A leucine on one of the target's strands stands out at this site, its greasy side chain surrounded by residues from several of the binder's helices. The target is a ubiquinone-binding protein from a Gammaproteobacteria bacterium, possibly just one domain of it, and the binder is an 83-residue helical miniprotein.

Target sequence: MPQINRSALMPFSQKDIFNLVNDVEAYPDFLPWCSSAKVLEKTCDQVLAKLTLKKVGVSYELVTRNRLSPFNLIDIEFVEGPLQSLKGVWLFTELGDLGCKVEMSLSFELKKRFIDKAMGTLLENAAEDMVSLFSARAASVLTEL

Starting binder: MELTMEEILKKLNEDELFLFISVIIAILSGEPFKPNPKNYSENPELYKAFLKKFEEVVKKMSKEQLKNIHKIAKKIYYKKKKR

Here is the predicted structure of the unmutated complex.
Amino acid sequence: MPQINRSALMPFSQKDIFNLVNDVEAYPDFLPWCSSAKVLEKTCDQVLAKLTLKKVGVSYELVTRNRLSPFNLIDIEFVEGPLQSLKGVWLFTELGDLGCKVEMSLSFELKKRFIDKAMGTLLENAAEDMVSLFSARAASVLTEL
Amino acid sequence: MELTMEEILKKLNEDELFLFISVIIAILSGEPFKPNPKNYSENPELYKAFLKKFEEVVKKMSKEQLKNIHKIAKKIYYKKKKR
Repeated sequence: MPQINRSALMPFSQKDIFNLVNDVEAYPDFLPWCSSAKVLEKTCDQVLAKLTLKKVGVSYELVTRNRLSPFNLIDIEFVEGPLQSLKGVWLFTELGDLGCKVEMSLSFELKKRFIDKAMGTLLENAAEDMVSLFSARAASVLTEL
Repeated sequence: MELTMEEILKKLNEDELFLFISVIIAILSGEPFKPNPKNYSENPELYKAFLKKFEEVVKKMSKEQLKNIHKIAKKIYYKKKKR
């Protein structure tokens, strides 16, 4: 499946955007497809989280491990869920006093044994809307530079 | 170490560079910049806010500094567009 890439320029600091994205337990507050998010384990450079993703009448659980390179990179690894694989990367590039460039890429493969097109569509739509939803959240809760 | 404007410009993609060049041209020509919403449909208000900050920075530059930054931005832009 093709890789989904999205980017935005934001008038907020690299650190503030990084911390916004890394606050996984806040995801249900502003991501409509995320009904719950729980941090299972957290260290200085890793976050293990369980996300419940919801589409009309159906829910899926996804466990990911985020590897952190503060404040420029979050590498998302698949641990467990209704997928064969998932790989994601958030990249945050400081643009001096102007703000930050935010980039997100995501790719995944569905399991061959039982194909769940609803899960595939949900993830595709979530990935396509991800940067936009985080941009709106940033405007709501962060202070501009 | 502080980032120079050239270093910032090198981090931008083609569409982002086009917007920065458009702001510089508007300031050099004395015409108001009119953003194209097609380029930043994801969040128009953040798009306007970010470009306003860039406009504020470049308005403080001398005309000579602006012409130099314009040359640099165009060089980077056309290099990326060919590749």

That leucine is the target's Leu98, which forms a hydrophobic patch with Leu95, Leu9, Met10 and Pro11. The binder covers it with Ile8, Phe20, Phe50, Phe54 and their neighbors, while its Leu46 reaches toward the target's Phe12 and Ser135.

Every structure and binding effect here is computed, and none has been measured. Each round mutates the best design so far, called the reference, and is compared with it.

## Round 1: The first two helices

Modeling suggests that, upon K11Q/N13W/E16D/F20D, the binder loses much of its affinity. The variant has no reliable docked structure, so only the old contacts offer clues. The binder's Glu16 forms a salt bridge with the target's Lys101, which a shorter aspartate may struggle to reach. F20D also puts a charge where a ring rested against the target's Leu98. Either could hurt, but the blame cannot be assigned, and the starting design remains the reference.

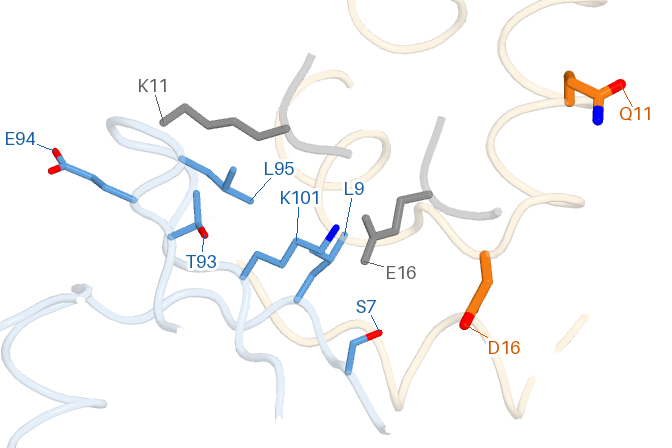
K11Q and E16D laid onto the earlier pose near the target's Leu9, Thr93, Leu95 and Lys101, with old side chains gray, new ones orange and target residues blue. Throughout, dashed lines are the polar contacts of just the one model drawn; the description keeps to bonds found in a majority of the models.

## Round 2: Methionine at 46

The binder is changed by L46M, and the predicted result is stronger binding. Leucine at this spot in the third helix lies against the target's Pro11, Phe12 and Ser135. Methionine keeps those partners and adds the target's Met10, perhaps because a longer, unbranched chain follows the surface more easily. This variant becomes the reference.

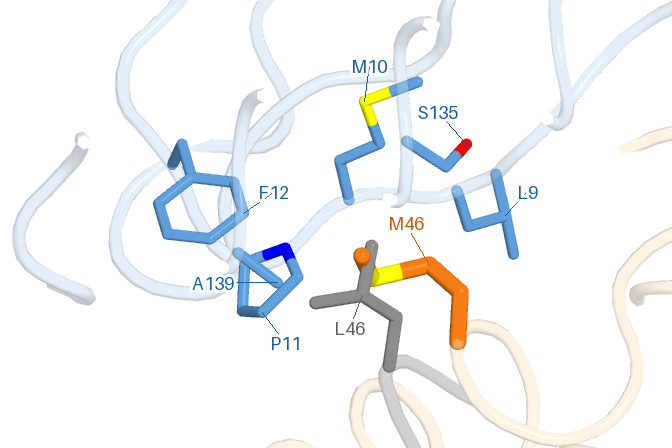
L46M beside the target's Met10, Pro11, Phe12 and Ser135.

## Round 3: Four conservative swaps

With N13D/F33Y/M46L/Y47F in place, predicted binding is about the same as for the reference. The binder's position 13 only grazes the target, and 33 stays clear of it. Phe47 gives up the contact that tyrosine made with the target's Leu9.

The restored Leu46 now reaches the target's Met10 too, so that contact is not unique to methionine. Small effects may be canceling here, and the reference is unchanged.

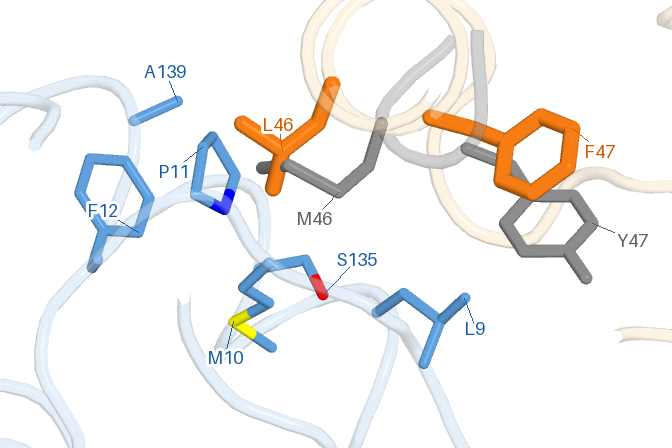
M46L and Y47F near the target's Leu9, Met10, Pro11 and Phe12.

## Round 4: Leucine at 47

Modeling suggests that, upon Y47L, the binder gains a great deal of affinity. Tyr47, in the third helix, leans on the target's Leu9, whereas the new leucine only brushes it, so the contacts do not explain the gain. Leucine favors helices and may help this one settle, but that is a guess. Leu47 joins Met46 in the reference.

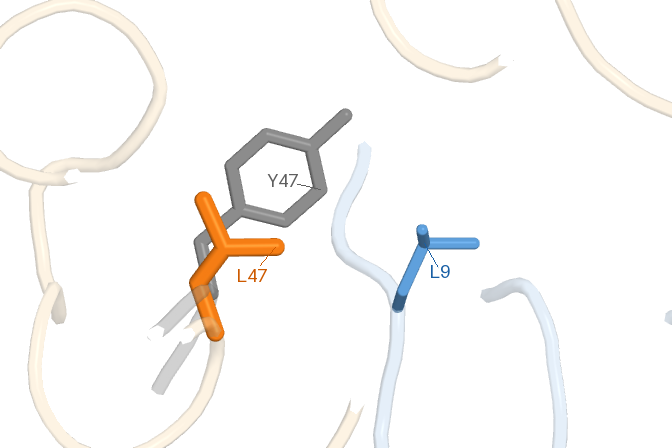
Y47L next to the target's Leu9.

## Round 5: Tyrosine at 11

The mutation is K11Y, and the predicted effect on binding is neutral. Like lysine, tyrosine in the first helix lies along the target's Thr93 and Leu95 and keeps a backbone hydrogen bond with Lys101. Elsewhere, the binder's Glu42 gains a hydrogen bond to the target's Ser132, while its Leu3, Leu12 and Phe50 lose touch with the target's Leu95. The trade appears even, and Lys11 stays.

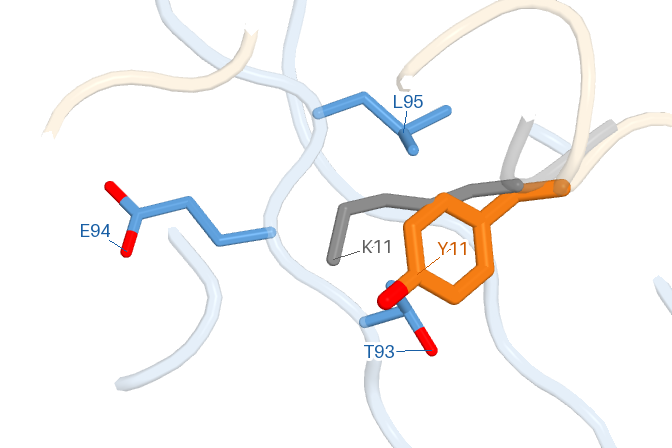
K11Y beside the target's Thr93, Glu94 and Leu95.

## Round 6: Phenylalanine at 12

With L12F in place, predicted binding is far weaker than for the reference. The binder's Leu12 sits in the loop after the first helix, against the target's Leu95. No trustworthy pose emerges with phenylalanine. Both side chains are hydrophobic, so the likely difficulty is fitting a larger, flat ring into a leucine's space. Leu12 is kept.

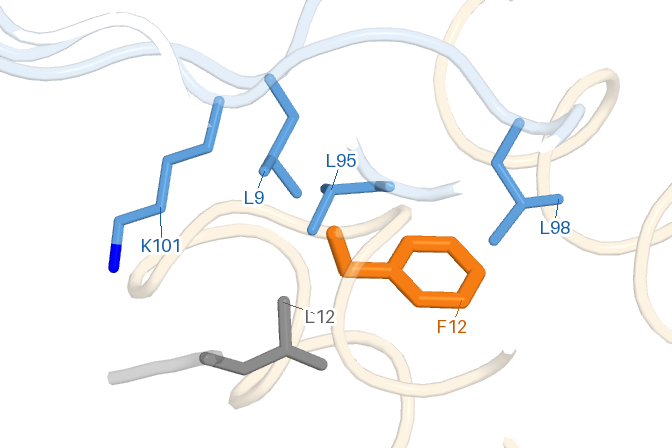
L12F laid onto the earlier pose, near the target's Leu9, Leu95, Leu98 and Lys101.

## Round 7: Alanine at 46

Modeling suggests that, upon M46A, the binder's affinity falls sharply. In the current reference, Met46 spans the target's Met10, Pro11, Phe12, Ser135 and Ala139. Alanine's lone methyl group merely skims the target's Leu9, Pro11 and Ser135. This end of the interface seems to need a side chain big enough to cover it, and methionine stays.

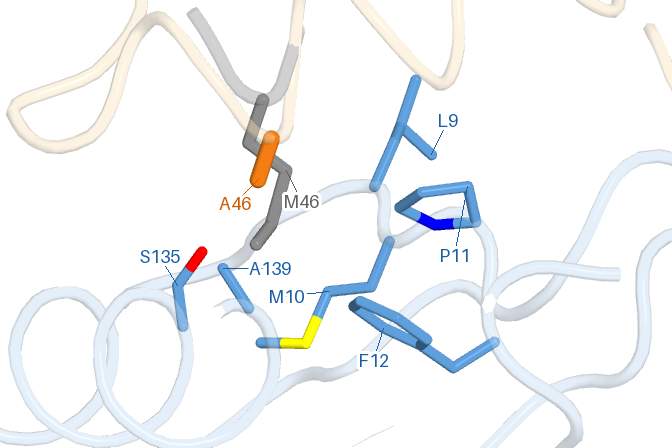
M46A facing the target's Met10, Pro11, Phe12, Ser135 and Ala139.

## Round 8: Tyrosine at 18

F18Y adds a hydroxyl to a ring in the binder's second helix, and the prediction is no net effect on binding. Neither residue makes lasting contact with the target, so the hydroxyl has no partner across the interface. The reference keeps Phe18.

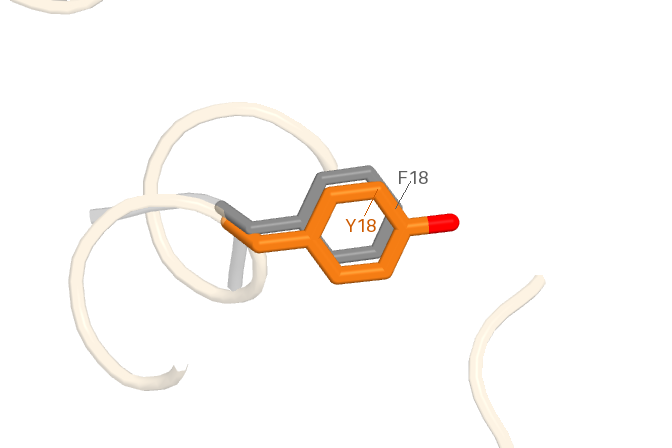
F18Y, with no target residue close enough to be drawn.

## Round 9: Alanine at 21

With I21A in place, computed binding roughly matches that of the reference. This second-helix position is also out of the target's reach with either residue. Trimming it presumably leaves the binding face intact, though that says little about the binder's own stability. Ile21 is retained.

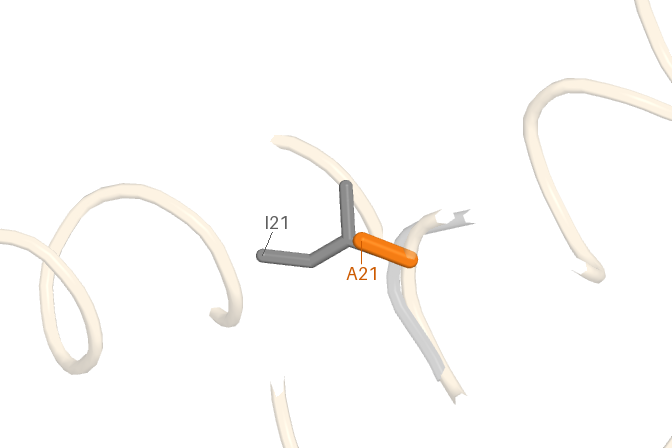
I21A, with no target residue near enough to appear.

## Round 10: Serine at 50

Modeling suggests that, upon F50S, the binder suffers a large loss of affinity. Phe50 projects from the third helix into the middle of the site, meeting the target's Leu9, Met10, Pro11, Leu95, Leu98 and Gly99. The serine variant cannot be placed with any certainty. A small polar side chain would probably leave a hole at the center of the hydrophobic patch, and Phe50 stays.

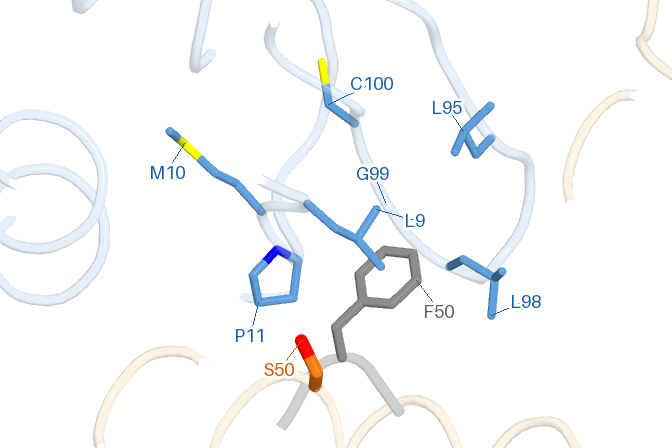
F50S amid the target's Leu9, Met10, Pro11, Leu95 and Leu98.

## Round 11: The N-terminus and loops

The binder is changed by E2K/L3M/N13D/N43S, and what follows is a predicted improvement in binding. Glu2 had no regular partner, but Lys2 forms a salt bridge with the target's Asp97. Met3 keeps leucine's contact with the target's Leu95 and extends it to Glu94 and Gly96. The binder's Asp13 and Ser43 make only glancing contact, as the asparagines did.

The N-terminal pair offers the likeliest explanation, although neither mutation is tested alone. All four enter the reference.

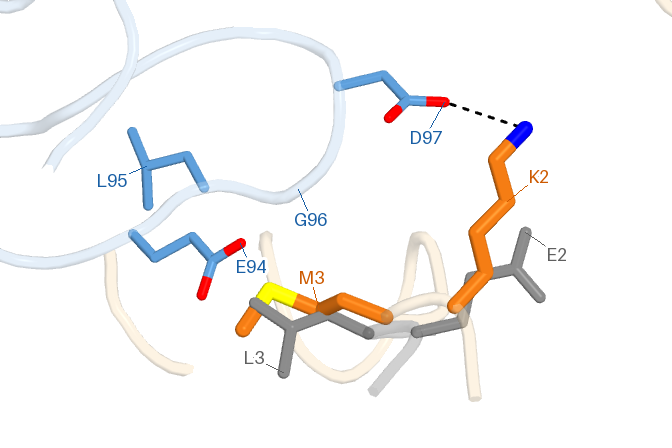
E2K and L3M along the target's Glu94, Leu95, Gly96 and Asp97.

## Round 12: The aromatic cluster and position 3

With M3N/F20Y/F50I/F54W in place, predicted binding is weaker than for the reference. Ile50 holds only the target's Leu9 out of the broad patch that phenylalanine covered, and Asn3 retreats to a light touch on the target's Glu94. The binder's Lys2 also loses its salt bridge.

Tyr20 still meets the target's Leu98, as does Trp54, which adds a hydrogen bond to that residue's backbone and a contact with Leu9. The binder's Ser41 and Glu42 gain hydrogen bonds to the target's backbone as well. These gains apparently fail to offset the lost packing, and the set is dropped.

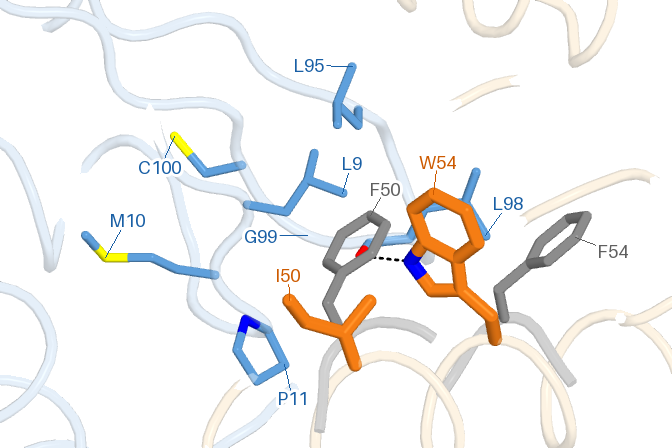
F50I and F54W near the target's Leu9, Pro11, Leu95 and Leu98.

## Round 13: Tyrosine at 11 in a new background

Modeling suggests that, upon K11Y, the updated binder retains its affinity. This time tyrosine hydrogen-bonds to the target's Thr93 and Glu103 and rests against Lys101, but gives up lysine's contact with Leu95. Meanwhile the binder's Met3 slips off the target's Glu94 and Gly96, and its Leu12 off Leu95. Again new contacts seem only to replace old ones, and Lys11 remains.

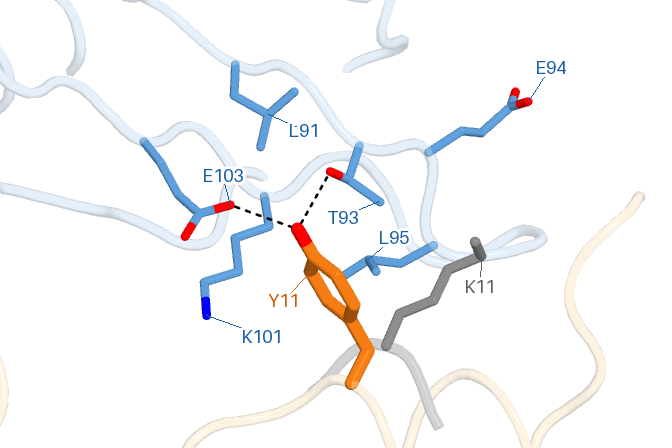
K11Y among the target's Thr93, Leu95, Lys101 and Glu103.

## Round 14: Positions 11, 36, 46 and 56

The mutations are K11Y/N36D/M46A/E56K, and the predicted consequence is severely impaired binding. The binder's positions 36 and 56 are away from the target before and after, and Tyr11 keeps lysine's packing partners. Ala46 lets go of the target's Met10 and Phe12, the pose shifts, and the binder's Met3, Leu12 and Glu16 each lose some contact. M46A is the main suspect, given its showing alone in round 7. The reference stands.

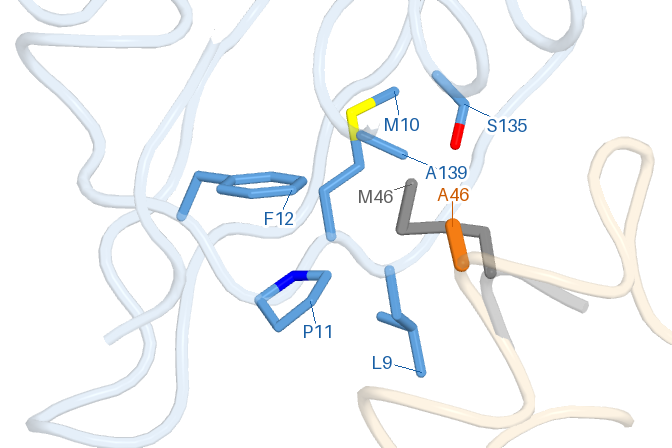
M46A near the target's Met10, Pro11, Phe12 and Ser135.

## Round 15: Tyrosine at 50

With F50Y in place, computed binding is much weaker than for the reference. Tyrosine hydrogen-bonds to the backbone of the target's Leu9 and still meets Pro11, but leaves Met10, Leu95 and Leu98. The whole binder shifts, picking up other contacts with the target's Leu9 and Phe12 while its Lys2 parts from the target's Asp97.

A buried hydroxyl needs both room and a partner, and providing them may pull the ring out of its seat. Phe50 is kept.

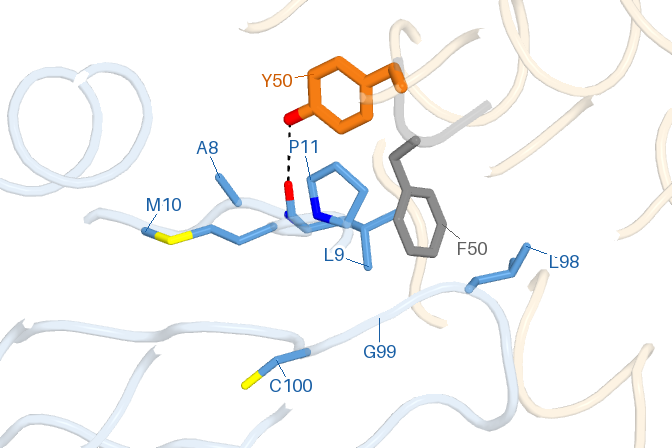
F50Y near the target's Leu9, Met10, Pro11 and Leu98.

## Round 16: Phenylalanine at 12 in a new background

Modeling suggests that, upon L12F, the updated binder loses affinity, though the drop is smaller than in round 6. Here the ring has a pose, keeping the target's Leu95 and adding Leu9. However, the binder's Phe20 moves from the target's Leu98 over to Leu9. That fits the idea that extra bulk at 12 disturbs the surrounding packing, and leucine stays.

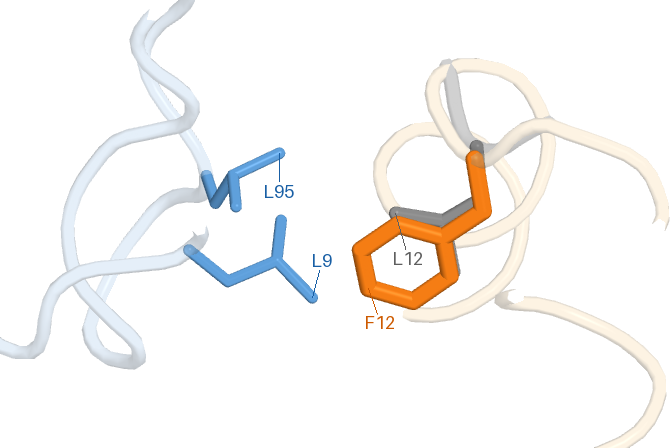
L12F beside the target's Leu9 and Leu95.

## Round 17: Redistributing hydrophobic bulk

The binder is changed by I8M/F20M/M46A/A49L, and the predicted outcome is weaker binding. Met8 preserves isoleucine's contacts with the target's Leu95 and Leu98, but Met20 loses Leu98, as does the binder's Phe54. Ala46 again uncovers the target's Met10 and Phe12.

Leu49 presses against the target's Pro11 and Glu144, which alanine only grazed. That may be why the loss is milder than in the other Ala46 variants, though nothing isolates it. The set is not adopted.

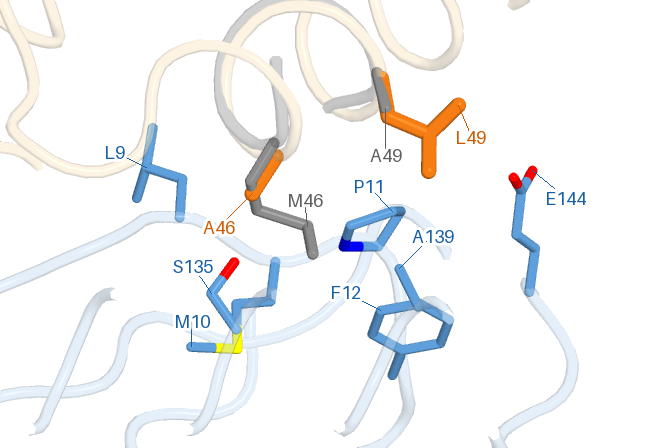
M46A and A49L near the target's Pro11, Phe12, Ser135 and Glu144.

## What the target wants

The best design overall comes from round 11 and carries E2K/L3M/N13D/N43S/L46M/Y47L. It is predicted to bind far better than the starting design, with a confidently modeled interface.

Final binder: MKMTMEEILKKLDEDELFLFISVIIAILSGEPFKPNPKNYSESPEMLKAFLKKFEEVVKKMSKEQLKNIHKIAKKIYYKKKKR

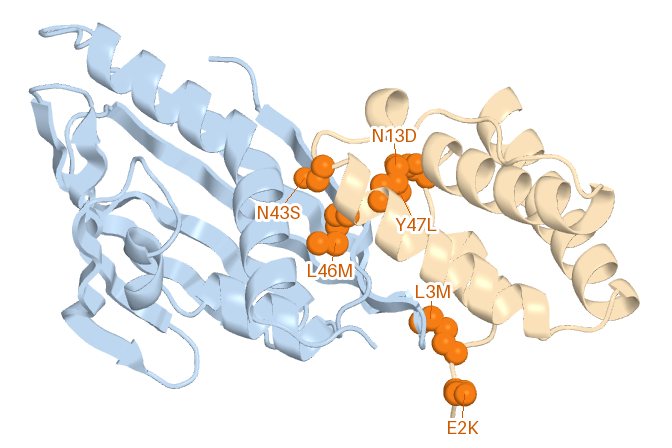
The final complex, with the target pale blue, the binder pale orange and side chains that differ from the start as orange spheres.

The predictions favor a well-fitted hydrophobic face. At its center is the binder's Phe50, bridging the target's Leu9, Met10, Pro11, Leu95 and Leu98. The binder's Ile8, Phe20, Lys53, Phe54 and Val57 surround the target's Leu98, and its Leu12 rests on the target's Leu95. Binder position 46 needs a sizable nonpolar side chain over the target's Pro11 and Phe12, preferably methionine. At 47, leucine is strongly favored over tyrosine, for reasons the contacts do not reveal.

At the rim, the favored design pairs its Lys2 with the target's Asp97 and its Glu16 with the target's Lys101, and lays its Met3 along the target's Glu94 to Gly96, although none of these is tested separately. Binder position 11 accepts lysine or tyrosine, and 18 and 21 tolerate the changes tried.

The models argue against serine or tyrosine at binder position 50, alanine at 46 and phenylalanine at 12. They also suggest that extra hydrogen bonds are a poor trade when they cost packing against the target's Leu95 and Leu98.